The target was an XdhC family protein from Roseitalea porphyridii.

Target sequence: MFTMTDASDHPLDFAERAMRQGREVAIASLIACPPAVALRVGQQMAVDEDDAIAGSLGNERIEAAIVARARAVIESGAPEIIDLDGSGAPGSPEDATMRVYIERVG

Starting nanobody, numbered sequentially along the chain: QVQLVESGGGLVQPGGSLRLSCVDSRSSESYFAMNWYRQAPGKERELVAALFGIGITAYADSVKGRFTISRDNAKNTVYLQMRDLKPEDTAVYYCNLYDLYYGSDSPWGQGTQVTVSS

Predicted structure:
């Protein structure tokens, strides 16, 4: 979740800077997250045209998947909704499935 | 000057309903996200609901199924419909309409108090 008070490299501040520099950028937003996944709805990750990242939505596997789809979103301009396995924990996939909305803003 | 005005808060009994409104004087600009946050005393501000891009919504688990975020584009107003209110929903509710042109300077309102108590 982004806040107005954090000075670290927030995904939306990263995206704003990229836009002002004329760079292409996508924002991935967590829109559904089961309780078993230690993330919060609204948490974000930004990815620019050179695969630079701000923020995080999970481990390296999750990040790589999001970067790959963000690259496709930047190229096409079409937003995507994807479902990802947010954990390796046993149980139904729905118990660990996180839903991510990715859109180009740059 | 851009100003957000939240309204619709008040005192309500458990199980009751309220609808919060957030009006942005700029009108018609494309927002990346339209958010409702809340802050209870001694707690950090938390996201309650968000409305993105083409109508994609997100809700905190604690309010899912009870709260609905929506927008009336003609009135440039963002709503938070709250149903089945509980004492733990007591907080000051803030609207934030995030516009990437303004970045972290995107406006916040002054907040509207919601108190759920018998």
């Amino acid at each position: 979740m982004f806040t107005m008070t954090d000075a670290s490299d927030h995904p939306l501040d990263f995206a704003e800077r990229a836009m002002r520099q004329g760079r292409e950028v996508a924002i991935a937003s967590l829109i559904a997250c089961p309780p078993a996944v230690a993330l919060r709805v609204g948490q974000q990750m930004a990815v620019d045209e050179d695969d630079a990242i701000a923020g995080s939505l999970g481990n390296e596997r999750i990040e790589a998947a999001i970067v790959a789809r963000a690259r496709a979103v930047i190229e096409s301009g079409a937003p995507e909704i994807i479902d990802l396995d947010g954990s390796g924990a046993p149980g139904s996939p729905e118990d660990a499935t996180m839903r991510v909305y990715i859109e180009r803003v740059g | 000057q851009v100003q957000l005005v939240e309204s619709g808060g008040g005192l309500v009994q458990p199980g009751g309903s309220l609808r919060l409104s957030c009006v942005d004087s700029r009108s018609s600009e494309s927002y990346f996200a339209m958010n409702w946050y809340r802050q209870a005393p001694g707690k950090e501000r938390e996201l309650v609901a968000a409305l993105f891009g083409i109508g994609i919504t997100a809700y905190a688990d604690s309010v899912k199924g009870r709260f609905t975020i929506s927008r009336d584009n003609a009135k440039n107003t963002v709503y938070l419909q709250m149903r089945d209110l509980k004492p733990e929903d007591t907080a000051v509710y803030y609207c934030n309409l995030y516009d990437l042109y303004y970045g972290s300077d995107s406006p916040w309102g002054q907040g509207t108090q919601v108190t759920v108590s018998s």

Every structure and binding outcome here was computed, not measured.

## Round 1: Y101R

Y101R replaced a tyrosine in the binder's CDR3 that made a backbone hydrogen bond with target Arg20. With it swapped in, the nanobody ended up a stronger predicted binder, and the variant became the running best. Arg101 only grazed target Glu16. A positive charge may have suited that acidic neighbour, but so faint a contact did not fully explain the gain.

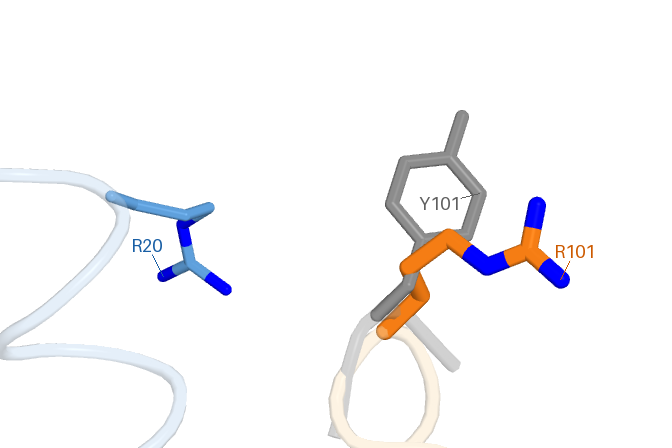
Y101R and target Arg20, with the old side chain in gray, the new one in orange and target residues in blue. These views use one predicted model apiece and draw its polar contacts as dashes; the text goes by what most predictions agree on, which may be fewer bonds.

## Round 2: F32R/I56T

Binder Phe32, in CDR1, lay against target Ile27, Glu103 and Val105, while Ile56, in CDR2, touched target Ile31 and Tyr101. Predicted engagement by the F32R/I56T variant waned sharply, and the pair was dropped. The variant could not be placed reliably on the target. Both substitutions put polar groups on largely hydrophobic strand surfaces, and either could have been responsible.

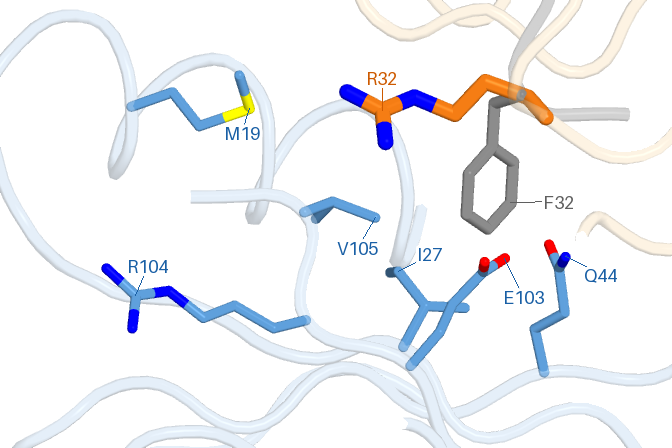
F32R with nearby target residues, including Ile27, Glu103 and Val105.

## Round 3: F52N

Binder Phe52, in CDR2, covered target Ser29, Ile31 and Tyr101. Against the running best, F52N was predicted to leave a far poorer binder, so phenylalanine stayed. No dependable binding arrangement emerged. A small, polar asparagine probably could not replace the broad ring across these strand residues.

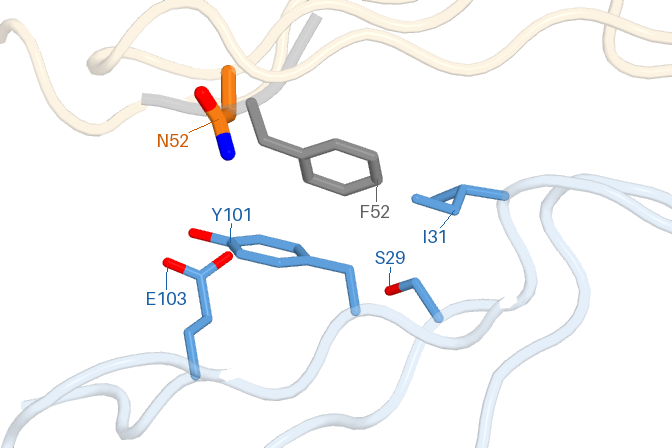
F52N laid onto the earlier design's pose, with target Ser29, Ile31, Tyr101 and Glu103.

## Round 4: G53R/I56V

In the binder's CDR2, Gly53 had no consistent contact, and Ile56 rested on target Ile31 and Tyr101. The G53R/I56V variant's modelled binding outperformed the running best, and both substitutions were carried forward. Arg53 formed a salt bridge with target Glu103, while Val56 kept the isoleucine's partners and also touched target Ile81. The charge pair was a plausible source of the gain, though neither substitution was tested alone.

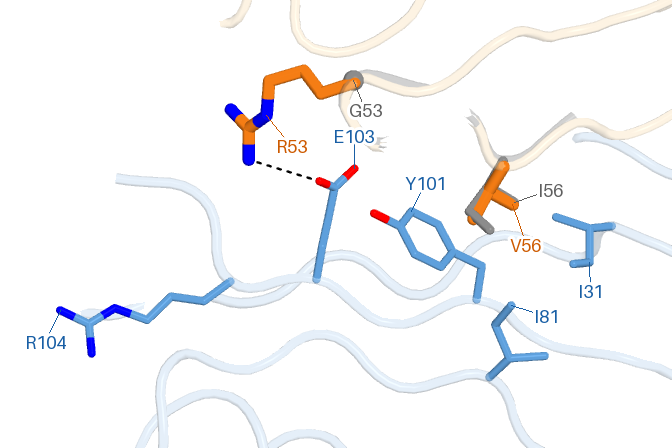
G53R/I56V with target Ile31, Ile81, Tyr101, Glu103 and Arg104.

## Round 5: S30N

Binder Ser30, in CDR1, made no lasting contact with the target. Following S30N, the nanobody was expected to bind about as tightly as the running best, which was retained. Asn30 also stayed clear of the target, so exchanging these small polar residues probably mattered little.

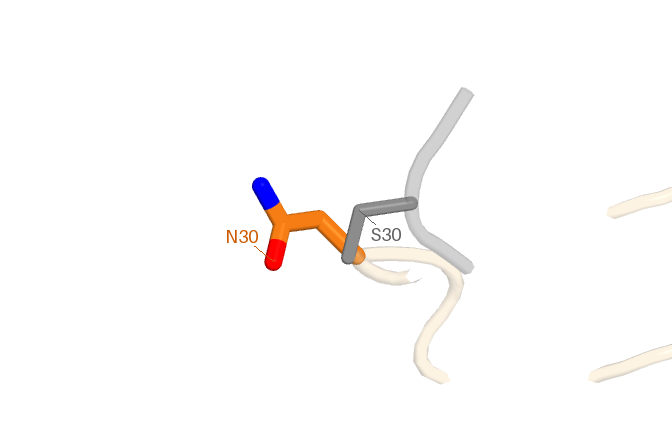
S30N, with no target residue close enough to be drawn.

## Round 6: S104R

Binder Ser104, in CDR3, touched target His10 and hydrogen-bonded to Asp13, partly through the backbone. With S104R swapped in, predicted binding was much like that of the running best, and serine stayed. Arg104 leaned on target Asp13 and formed a salt bridge with it. Elsewhere, binder Leu100 gained target Ile27, and binder Leu47 lost target Val41. The salt bridge may merely have made up for the hydrogen bonds it replaced.

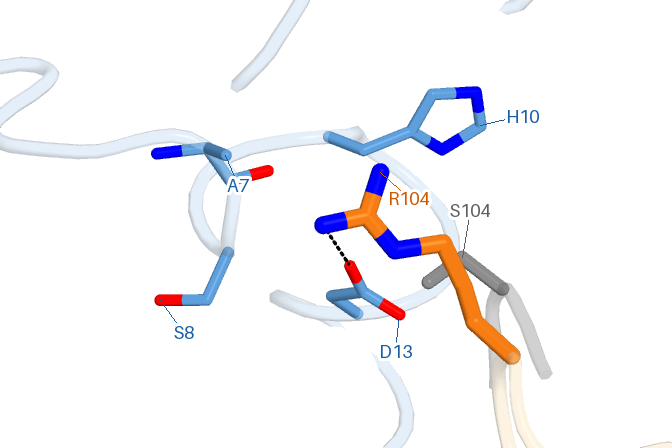
S104R with target Ala7, Ser8, His10 and Asp13.

## Round 7: F52M/R53L

Binder Phe52 sat over target Ser29, Ile31 and Tyr101, and its neighbour Arg53 paired with target Glu103. Modelled engagement by the F52M/R53L variant fell steeply, and neither substitution was kept. Its position on the target was left uncertain. Losing the ring, the charge or both could have caused this, although round 3 had already suggested that the ring was hard to replace.

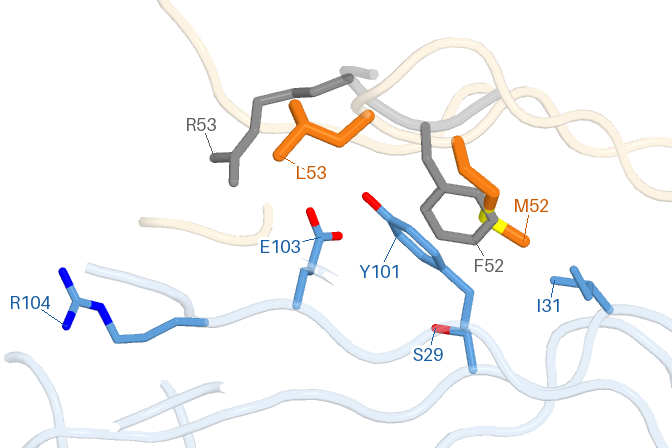
F52M/R53L with target Ser29, Ile31, Tyr101, Glu103 and Arg104.

## Round 8: A58M

Binder Ala58, in CDR2, sat against target Ile31. Compared with the running best, A58M was predicted to give a much poorer binder and was set aside. The nanobody shifted on the target, Met58 met target Val41 and Gly42 instead, and framework Leu47 of the binder lost its contact with Val41. The long side chain probably did not fit where a methyl group had.

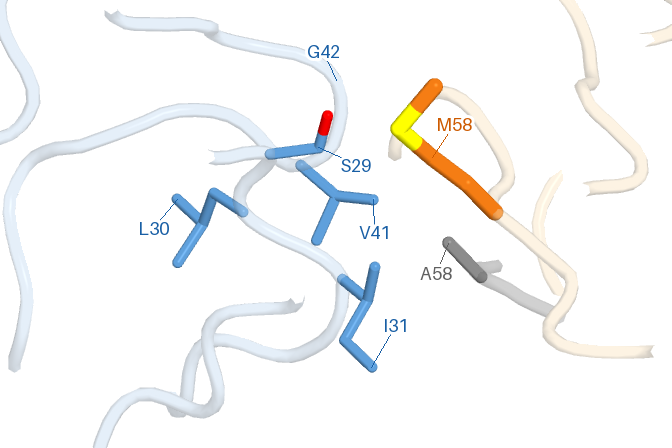
A58M with target Ser29, Leu30, Ile31, Val41 and Gly42.

## Round 9: T57V

Binder Thr57, in CDR2, only brushed target Ile31. The T57V variant's computed binding paralleled the running best, so threonine remained. Val57, similar in shape, made the same marginal contact, suggesting that the hydroxyl contributed little.

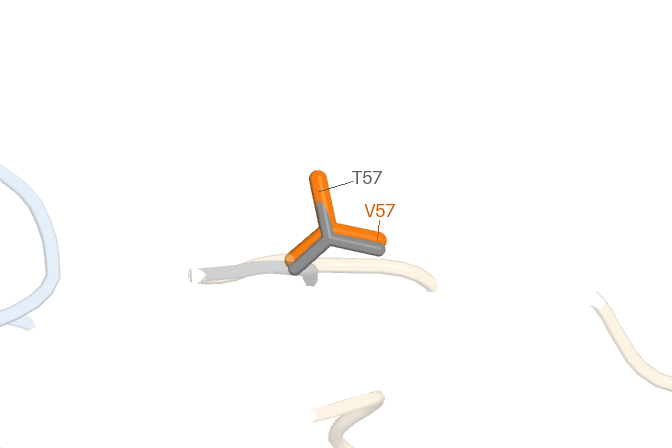
T57V, with no target residue near enough to appear.

## Round 10: L100F

Binder Leu100, in CDR3, touched target Met19 and Val105. Following L100F, the nanobody was predicted to bind more tightly, and this variant became the running best. Phe100 kept those partners and spread onto Leu12, Ala15 and Glu16 of the target's helix. Binder Ser104 lost its contact with target His10 and its hydrogen bonds to Asp13, but the ring's wider coverage between helix and strand apparently outweighed that.

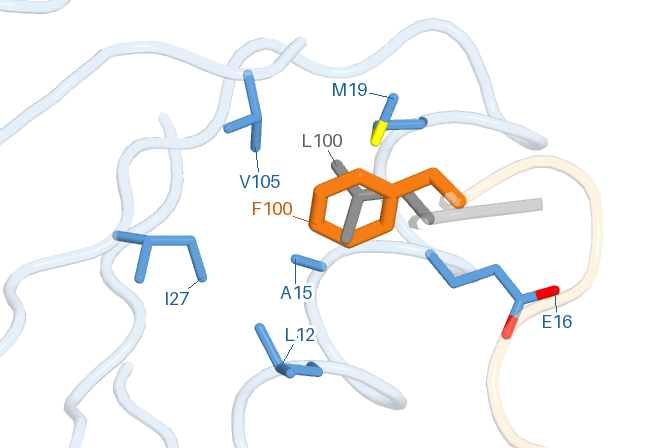
L100F with target Leu12, Ala15, Glu16, Met19, Ile27 and Val105.

## Round 11: G103I

Binder Gly103, in CDR3, made only glancing contact with target Glu16. Swapping in G103I produced a far weaker predicted binder, so glycine was kept. Ile103 reached target Leu12, and binder Phe52 picked up target Ile31, gains that did not account for the decline. The loop may have needed glycine's flexibility or lacked room for a branched side chain.

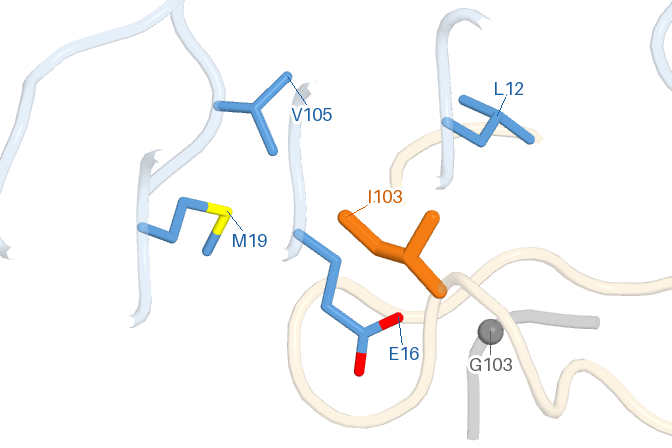
G103I with target Leu12, Glu16, Met19 and Val105.

## Round 12: F32I

Binder Phe32 spanned target Leu12, Ile27, Glu103 and Val105. Computed engagement by the F32I variant waned greatly, and the running best stood. Ile32 held only Ile27 and Val105, and binder Phe100 came away from target Leu12, Ala15 and Glu16. New contacts from binder Phe52, Tyr98 and Ser104 to target Ile31, Gln44 and His10, respectively, did not compensate. Hydrophobicity alone seemed insufficient: the ring probably both filled this site and helped seat Phe100.

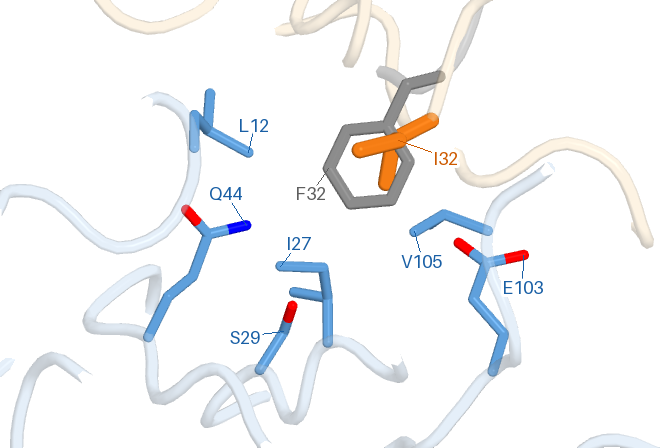
F32I with target Leu12, Ile27, Ser29, Gln44, Glu103 and Val105.

## Round 13: Y59F

Binder Tyr59, in CDR2, skimmed target Ile31 and Val41. Against the running best, Y59F was predicted to leave binding essentially unchanged and was not adopted. Phe59 touched the same residues just as lightly, so the hydroxyl appeared dispensable.

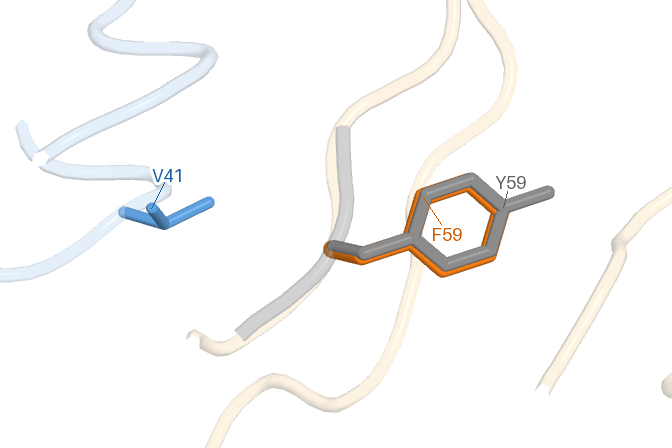
Y59F with target Val41.

## Round 14: T57D/Y98K

Binder Thr57 lay at the fringe of target Ile31, and Tyr98, in CDR3, rested on target Leu12. The T57D/Y98K variant's modelled binding underperformed the running best by a wide margin, and the pair was discarded. Asp57 made no persistent contact, while Lys98 still reached Leu12. Binder Phe52 gained target Ile31 and binder Ser104 regained target His10 and Asp13, but binder Phe32 lost target Ile27, Glu103 and Val105. That loss may have driven the decline, though it could not be assigned to either new charge.

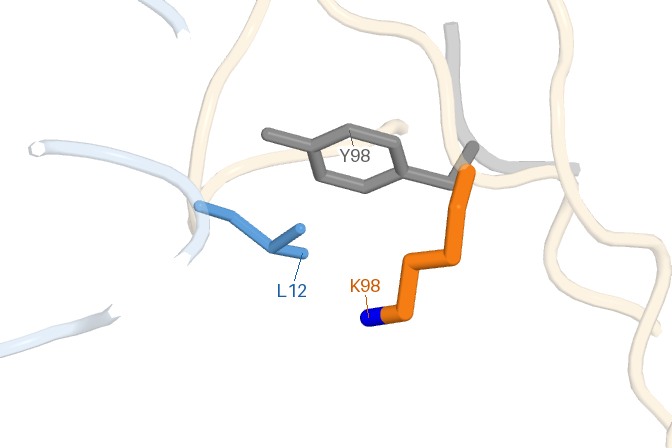
Y98K with target Leu12.

## Round 15: T57V

Binder Thr57, still just brushing target Ile31, was again changed to valine, now with Phe100 present. Following T57V, the nanobody was expected to bind about as tightly as the running best, which stayed in place. Val57 again made only slight contact, consistent with a peripheral position.

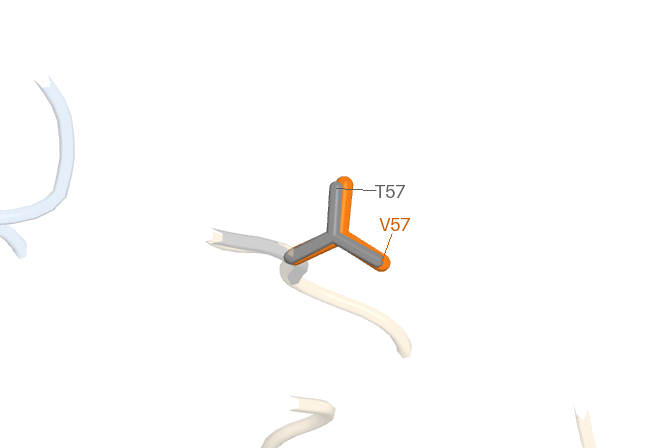
T57V, with no target residue within drawing distance.

## Round 16: Y98H

Binder Tyr98 lay against target Leu12. With Y98H swapped in, the nanobody ended up a weaker predicted binder, and tyrosine was retained. His98 still touched Leu12, and binder Ser104 recovered its contact with target His10 and hydrogen bonds to Asp13. However, binder Phe32 lost target Ile27 and Val105, and binder Phe100 lost Leu12. Phe32 had also lost contacts in the Lys98 variant, suggesting that tyrosine helped position the nearby rings.

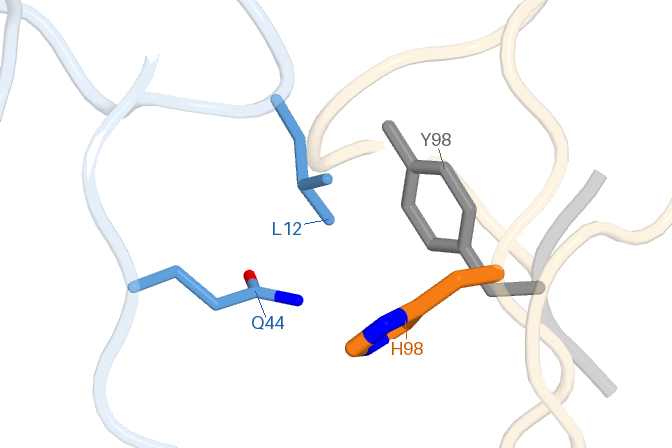
Y98H with target Leu12 and Gln44.

## The final design

The overall best came from round 10 and carried G53R/I56V/L100F/Y101R. It was predicted to bind far better than the starting nanobody, with a confidently modelled interface.

Final sequence: QVQLVESGGGLVQPGGSLRLSCVDSRSSESYFAMNWYRQAPGKERELVAALFRIGVTAYADSVKGRFTISRDNAKNTVYLQMRDLKPEDTAVYYCNLYDFRYGSDSPWGQGTQVTVSS

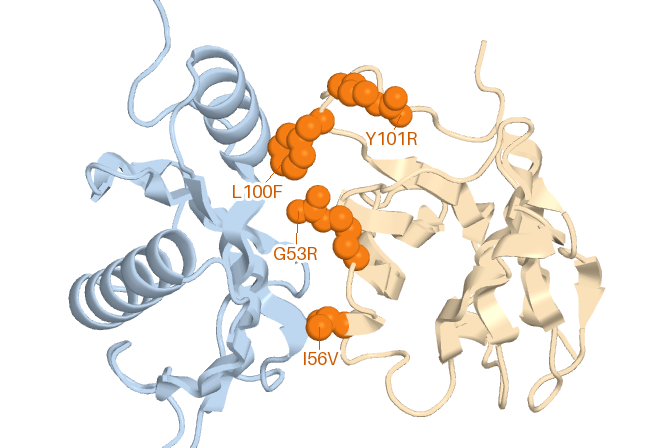
The whole final complex, with the target in pale blue, the binder in pale orange and side chains that differ from the start as orange spheres.

## What the target wanted

The predictions favored aromatic side chains at binder positions 32, 98 and 100, around target Leu12. Phe32 extended to target Ile27, Glu103 and Val105, Tyr98 seemed to support the cluster, and Phe100 linked the target's helix to Val105.

In CDR2, they favored Phe52 over target Ser29 and Tyr101, with compact, nonpolar Val56 and Ala58 against target Ile31. Arg53, favored together with Val56, complemented target Glu103. Binder Ile54 added contacts with target Pro79 and Tyr101, and framework Leu47 and Asp61 met target Val41 and Pro35, respectively, though none of these was varied. Arginine was preferred to tyrosine at binder position 101, for unclear reasons.

The changes to avoid, by these predictions, were replacing the binder's rings at 32, 52 or 98 with smaller or more polar groups, and adding bulk at its Ala58 or Gly103. Conservative substitutions at binder positions 30, 57 and 59 made little difference, as did a new salt bridge from position 104.